Swaps in an antibody Fv against an XRE-family regulator

The target is a Hyphomicrobiales transcriptional regulator with an XRE-family helix-turn-helix domain.

Target sequence (residues unprefixed): MKSLKDWREGKGWNTQRLAEELGLDERSGAGTVWRWETGRSRPDADVVAKIAEITGGAVTAHDMHLTRLAFLQVKSPSAGVAA

Starting Fv (heavy chain H:, light chain L:, each numbered sequentially): VH: QVQLPESGPRLVKPSETLSLTCSVSGESMDSASVSWTWIRQHPGKGLEWIGNIFNDGDTDYSPSLKTRLTISIDTSKNQFYLRLNSATAADTAVYYCARRKLLGNYGGYDGFAMDVWGQGTTVTVSS VL: DIVMTQSPLSLPVTPGEPASISCRSSQSSLDSDANRYRDWYLQKPGQSPQLLIYLVSNRASGVPDRFSGSGSGTYFTLKISRVEAEDVGVYYCMQSSQPPITFGQGTKVEIK

All structures and binding effects here are computed predictions, not measurements.

1. Q: Neither H:Gly104 nor L:Pro99 touches the target steadily. What comes of histidine in place of H:Gly104 and phenylalanine in place of L:Pro99? A: The variant ranks higher than the start and becomes the parent. H:His104 rests against Asn14 and L:Phe99 against Val81. Added packing probably helps, though neither swap can be credited alone.

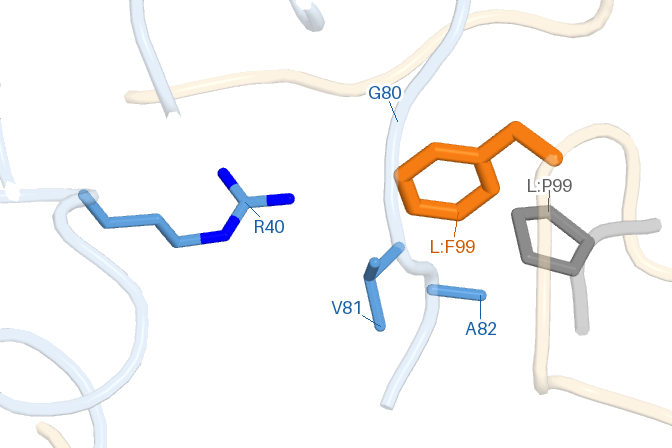
Phenylalanine in place of L:Pro99 near Arg40 and Val81, with the old side chain gray, the new orange and target residues blue. Dashes in these pictures mark polar contacts in a single prediction; the discussion ignores those that don't recur across predictions.

2. Q: H:Ser33 hydrogen-bonds to the Gly31 backbone, and L:Ser96 grazes Ala82. How do isoleucine in place of H:Ser33 and glutamine in place of L:Ser96 fare? A: They rank far below the parent. H:Ile33 meets Ala30 and L:Gln96 pairs backbones with Ala83, but the Gly31 bond disappears, as does H:Ser31's bond to Arg27. The new contacts apparently cannot compensate.

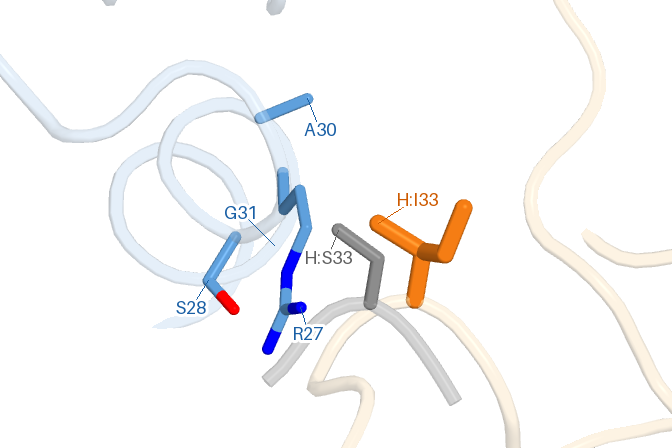
Isoleucine in place of H:Ser33, near Ala30 and Gly31.

3. Q: H:Ser31 bonds to the Arg27 backbone, and H:His104 lies against Asn14. What about tryptophan in place of H:Ser31 and asparagine in place of H:His104? A: Binding is predicted to be much weaker. Tryptophan leans on Arg27, asparagine only skims Asn14 through Gln16, and H:Ala32 and H:Ser33 lose their hold on Ser28 and Gly31. The bulky ring may disturb a closely fitted loop.

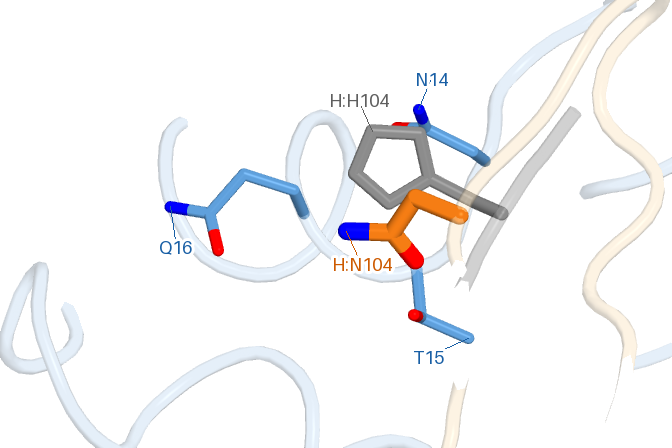
Asparagine in place of H:His104, near Asn14, Thr15 and Gln16.

4. Q: H:Asp110 forms a salt bridge with Arg8 and hydrogen-bonds to Thr15's backbone and side chain. What does threonine in place of H:Asp110 do? A: It ranks far worse. Only packing against Thr15 remains, and L:Tyr37 loses its bond to Lys5. Beyond removing charge, the branched side chain may position its hydroxyl poorly for Thr15.

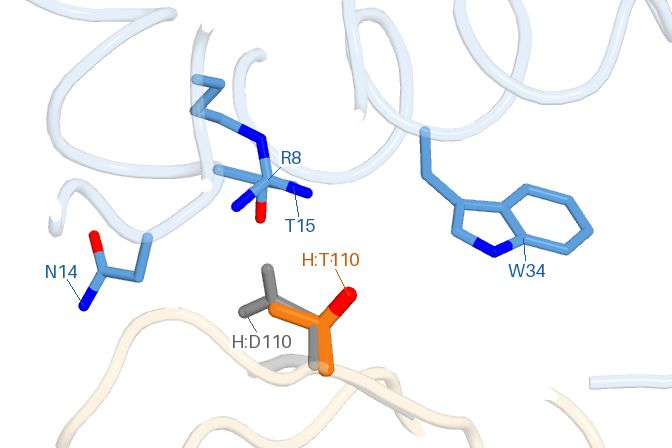
Threonine in place of H:Asp110, near Arg8 and Thr15.

5. Q: H:Phe54 sits against Trp34 and Arg40. How does tryptophan in place of H:Phe54 compare? A: It outperforms the parent in silico and is carried forward. The ring contacts Arg35 and Arg40, although H:Asp58 loses its Arg35 salt bridge. A broader, electron-rich aromatic face plausibly suits these positive side chains.

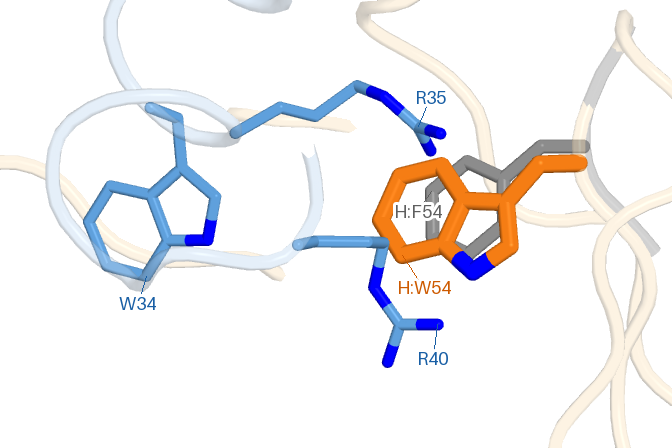
Tryptophan in place of H:Phe54, near Trp34, Arg35 and Arg40.

6. Q: H:Ser33 bonds to Gly31, while H:Leu102 touches Ala30 and Trp34. What follows from glutamine in place of H:Ser33 and tyrosine in place of H:Leu102? A: The variant ranks far lower. It cannot be placed reliably on the target, so contacts offer no explanation. Either larger side chain might crowd this helix.

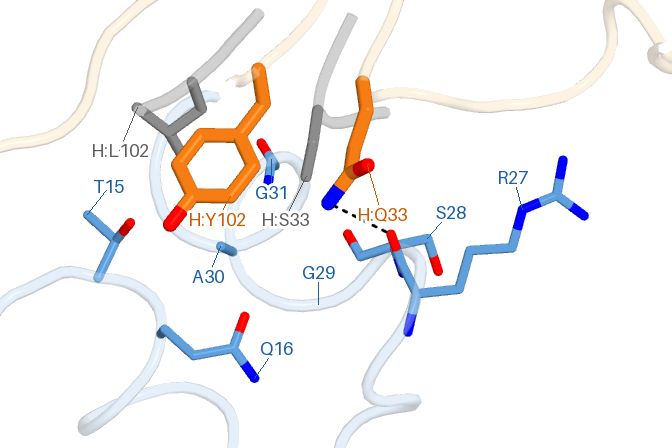
Glutamine in place of H:Ser33 and tyrosine in place of H:Leu102, near Ala30 and Gly31.

7. Q: H:Asp110 engages Arg8, Asn14, Thr15 and Trp34; L:Tyr37 hydrogen-bonds to Lys5 and touches Trp34. What about glutamate in place of H:Asp110 and phenylalanine in place of L:Tyr37? A: The pair is predicted to impair binding. Glutamate keeps the Thr15 bonds but drops Arg8, while phenylalanine contacts Trp34 and Ala79 without bonding to Lys5. Either loss could matter, as could contacts lost elsewhere with Lys75 and Glu9.

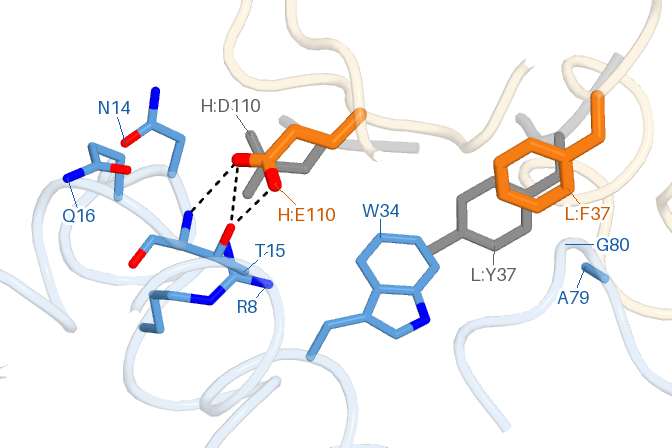
Glutamate in place of H:Asp110 and phenylalanine in place of L:Tyr37, near Arg8, Thr15, Trp34 and Ala79.

8. Q: H:Asp60 forms salt bridges with Arg40 and Lys75. How does histidine in place of H:Asp60 fare? A: It underperforms badly in silico. Histidine hydrogen-bonds to Arg40, but those bridges vanish, along with H:Thr59's bond to Lys75. This basic patch seems to need a negative partner.

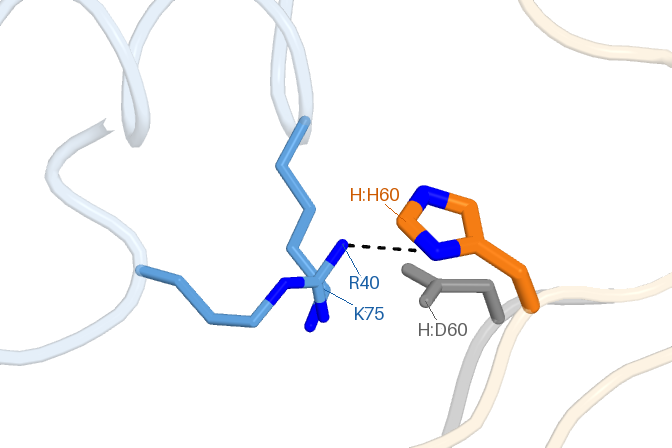
Histidine in place of H:Asp60, near Arg40 and Lys75.

9. Q: H:Ser28 bonds to Arg27 through backbone and hydroxyl; H:Gly108 brushes Arg8, Trp13 and Asn14. What happens with alanine in place of H:Ser28 and arginine in place of H:Gly108? A: The ranking is essentially unchanged, and the parent stays. Alanine retains only the backbone bond, while arginine bonds with Arg8 and Glu9 and touches Gly12. Loss and gain may cancel, or each may matter little.

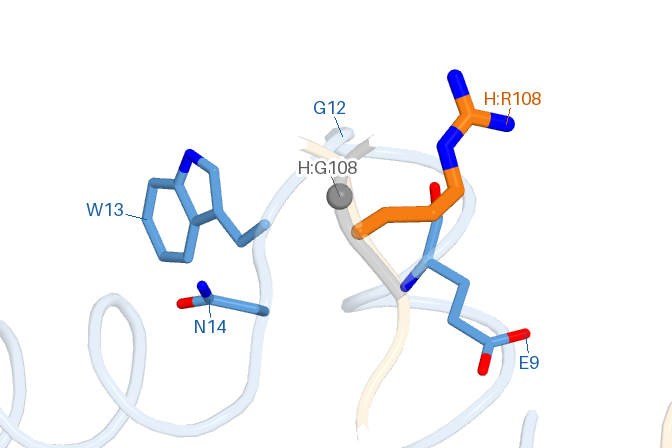
Arginine in place of H:Gly108, near Glu9 and Gly12.

10. Q: H:Asp60 pairs with Arg40 and Lys75, and H:Gly108 has only glancing contacts. What of lysine in place of H:Asp60 and methionine in place of H:Gly108? A: The variant ranks far worse, and its modelled complex is too uncertain to interpret. Repulsion from the basic patch is plausible, though methionine may contribute.

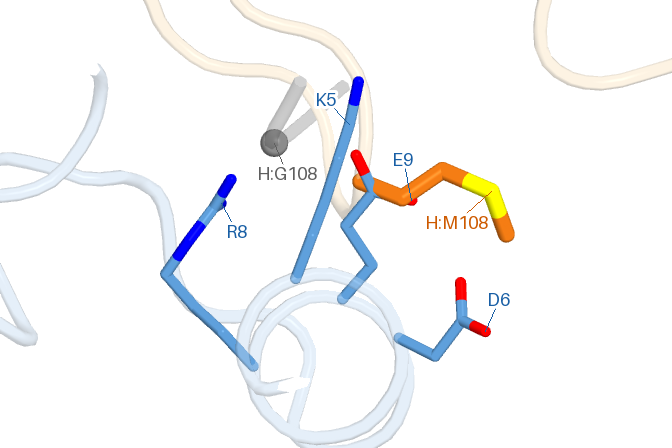
Methionine in place of H:Gly108, overlaid on the parent's pose near Arg8 and Glu9.

11. Q: H:Asp110 holds Arg8 and Thr15, while L:Asp33 lies near the acidic Asp6 and Glu9. How do serine in place of H:Asp110 and asparagine in place of L:Asp33 compare? A: The variant is predicted to bind more tightly and becomes the parent. Serine gives up the Arg8 bridge but, unlike threonine, keeps the Thr15 hydrogen bonds. L:Asn33 makes no lasting contact, H:His104 reaches Gln16, and H:Asn105 bonds to Asn14. Relieving repulsion while still holding Thr15 may explain the joint gain.

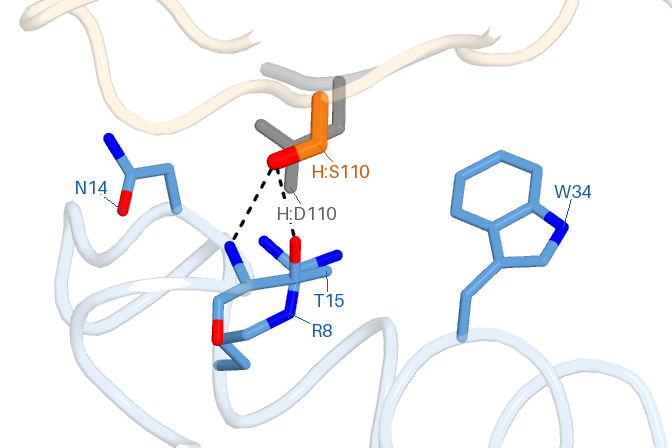
Serine in place of H:Asp110, near Arg8, Asn14 and Thr15.

12. Q: L:Gln98 has no consistent target contact. What does leucine in place of L:Gln98 do? A: It ranks about level and is not kept. Leucine finds no steady partner either, which probably explains the result. Elsewhere, Glu9 trades its salt bridge with L:Arg36 for a hydrogen bond with L:Asn33.

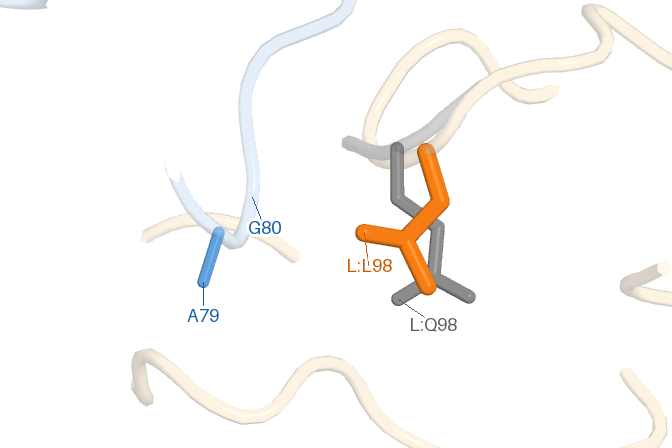
Leucine in place of L:Gln98, near Ala79 and Gly80.

13. Q: H:Trp54 now rests on Arg40. What follows from proline in place of H:Trp54? A: Predicted binding is severely impaired, and no dependable bound arrangement emerges. Proline removes the aromatic face and constrains the backbone, either of which could be responsible.

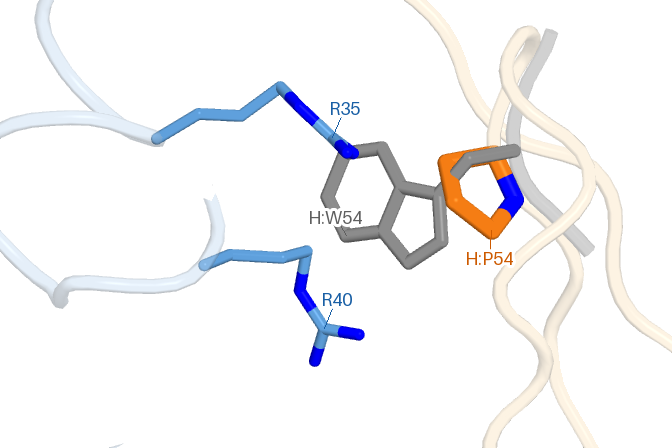
Proline in place of H:Trp54, overlaid on the parent's pose near Arg35 and Arg40.

14. Q: L:Tyr37 bonds to Lys5 and lies against Trp34. How does methionine in place of L:Tyr37 fare? A: It ranks lower. Methionine keeps the Trp34 contact but loses the Lys5 bond. L:Asp31 picks up Lys5, and Glu9 switches from L:Arg36 to L:Asn33. Together with the phenylalanine variant, this suggests that tyrosine's hydroxyl is useful.

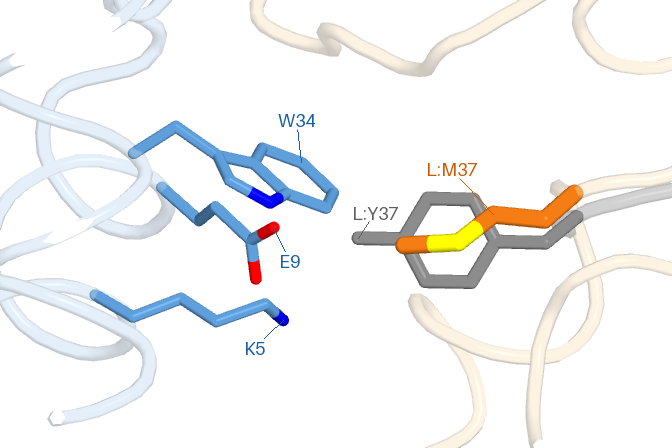
Methionine in place of L:Tyr37, near Lys5, Glu9 and Trp34.

15. Q: H:Phe112 packs against Trp34. What comes of glutamate in place of H:Phe112? A: It greatly underperforms in silico. Glutamate touches and hydrogen-bonds to Trp34, but the binder shifts, and H:Glu27 and H:Ser28 release Arg27. A charge probably fits poorly where aromatic packing helps set the binder's orientation.

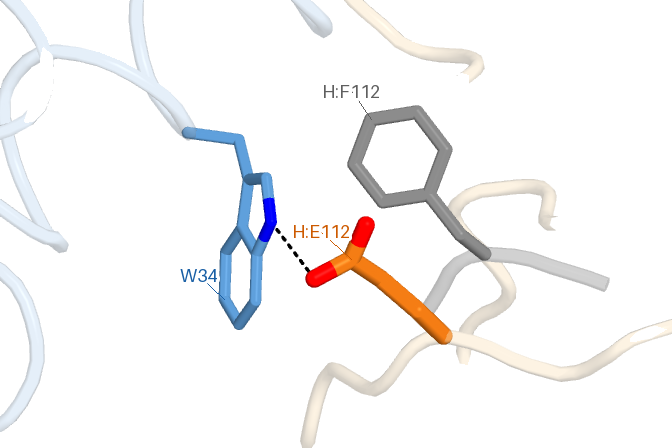
Glutamate in place of H:Phe112, near Trp34.

16. Q: H:Ser33 bonds to Gly31, and L:Tyr37 contacts Lys5 and Trp34. What about alanine in place of H:Ser33 and serine in place of L:Tyr37? A: The variant is predicted to bind far more weakly. Alanine merely grazes Arg27, Ser28 and Gly31, and L:Ser37 loses steady contact. Alanine lacks a hydroxyl and serine seems too short, but their effects cannot be separated.

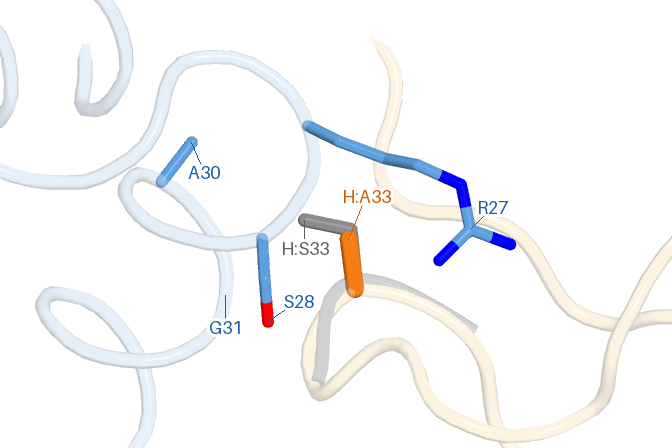
Alanine in place of H:Ser33, near Arg27, Ser28 and Gly31.

The best design is variant 11, which carries H:Trp54, H:His104, H:Ser110, L:Asn33 and L:Phe99. It ranks far higher than the start, and its interface is confidently modelled, although L:Phe99 shows no steady contact there.

Final sequence: VH: QVQLPESGPRLVKPSETLSLTCSVSGESMDSASVSWTWIRQHPGKGLEWIGNIWNDGDTDYSPSLKTRLTISIDTSKNQFYLRLNSATAADTAVYYCARRKLLHNYGGYSGFAMDVWGQGTTVTVSS VL: DIVMTQSPLSLPVTPGEPASISCRSSQSSLDSNANRYRDWYLQKPGQSPQLLIYLVSNRASGVPDRFSGSGSGTYFTLKISRVEAEDVGVYYCMQSSQFPITFGQGTKVEIK

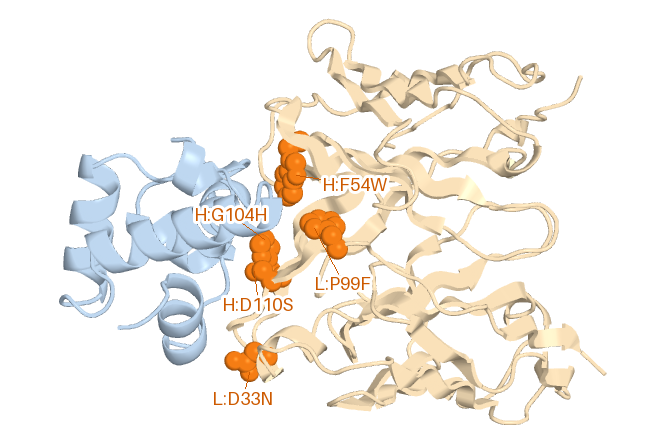
The final complex, with the target pale blue, the binder pale orange and side chains that differ from the start as orange spheres.

The predictions favor acidic residues facing the target's arginines: H:Glu27 and H:Asp30 at Arg27, H:Asp56 at Arg35, and H:Asp58 and H:Asp60 at Arg40, with the broad ring of H:Trp54 alongside. Around Trp34 they favor hydrophobic packing from H:Leu102, H:Phe112 and L:Tyr37, whose hydroxyl also reaches Lys5. Small hydrogen-bonding side chains appear to suit H:Ser31, H:Ser33 and H:Ser110, while H:His104 covers Asn14 through Gln16. Near Glu9, the preferred design combines neutral L:Asn33 with positive L:Arg36.

The predictions disfavor removing the charge of H:Asp60, putting proline in place of H:Trp54 or an acid in place of H:Phe112, and giving up the hydrogen bonds to Thr15 or Lys5. Replacing H:Ser31 or H:Ser33 also looks costly, though that evidence comes only from paired swaps.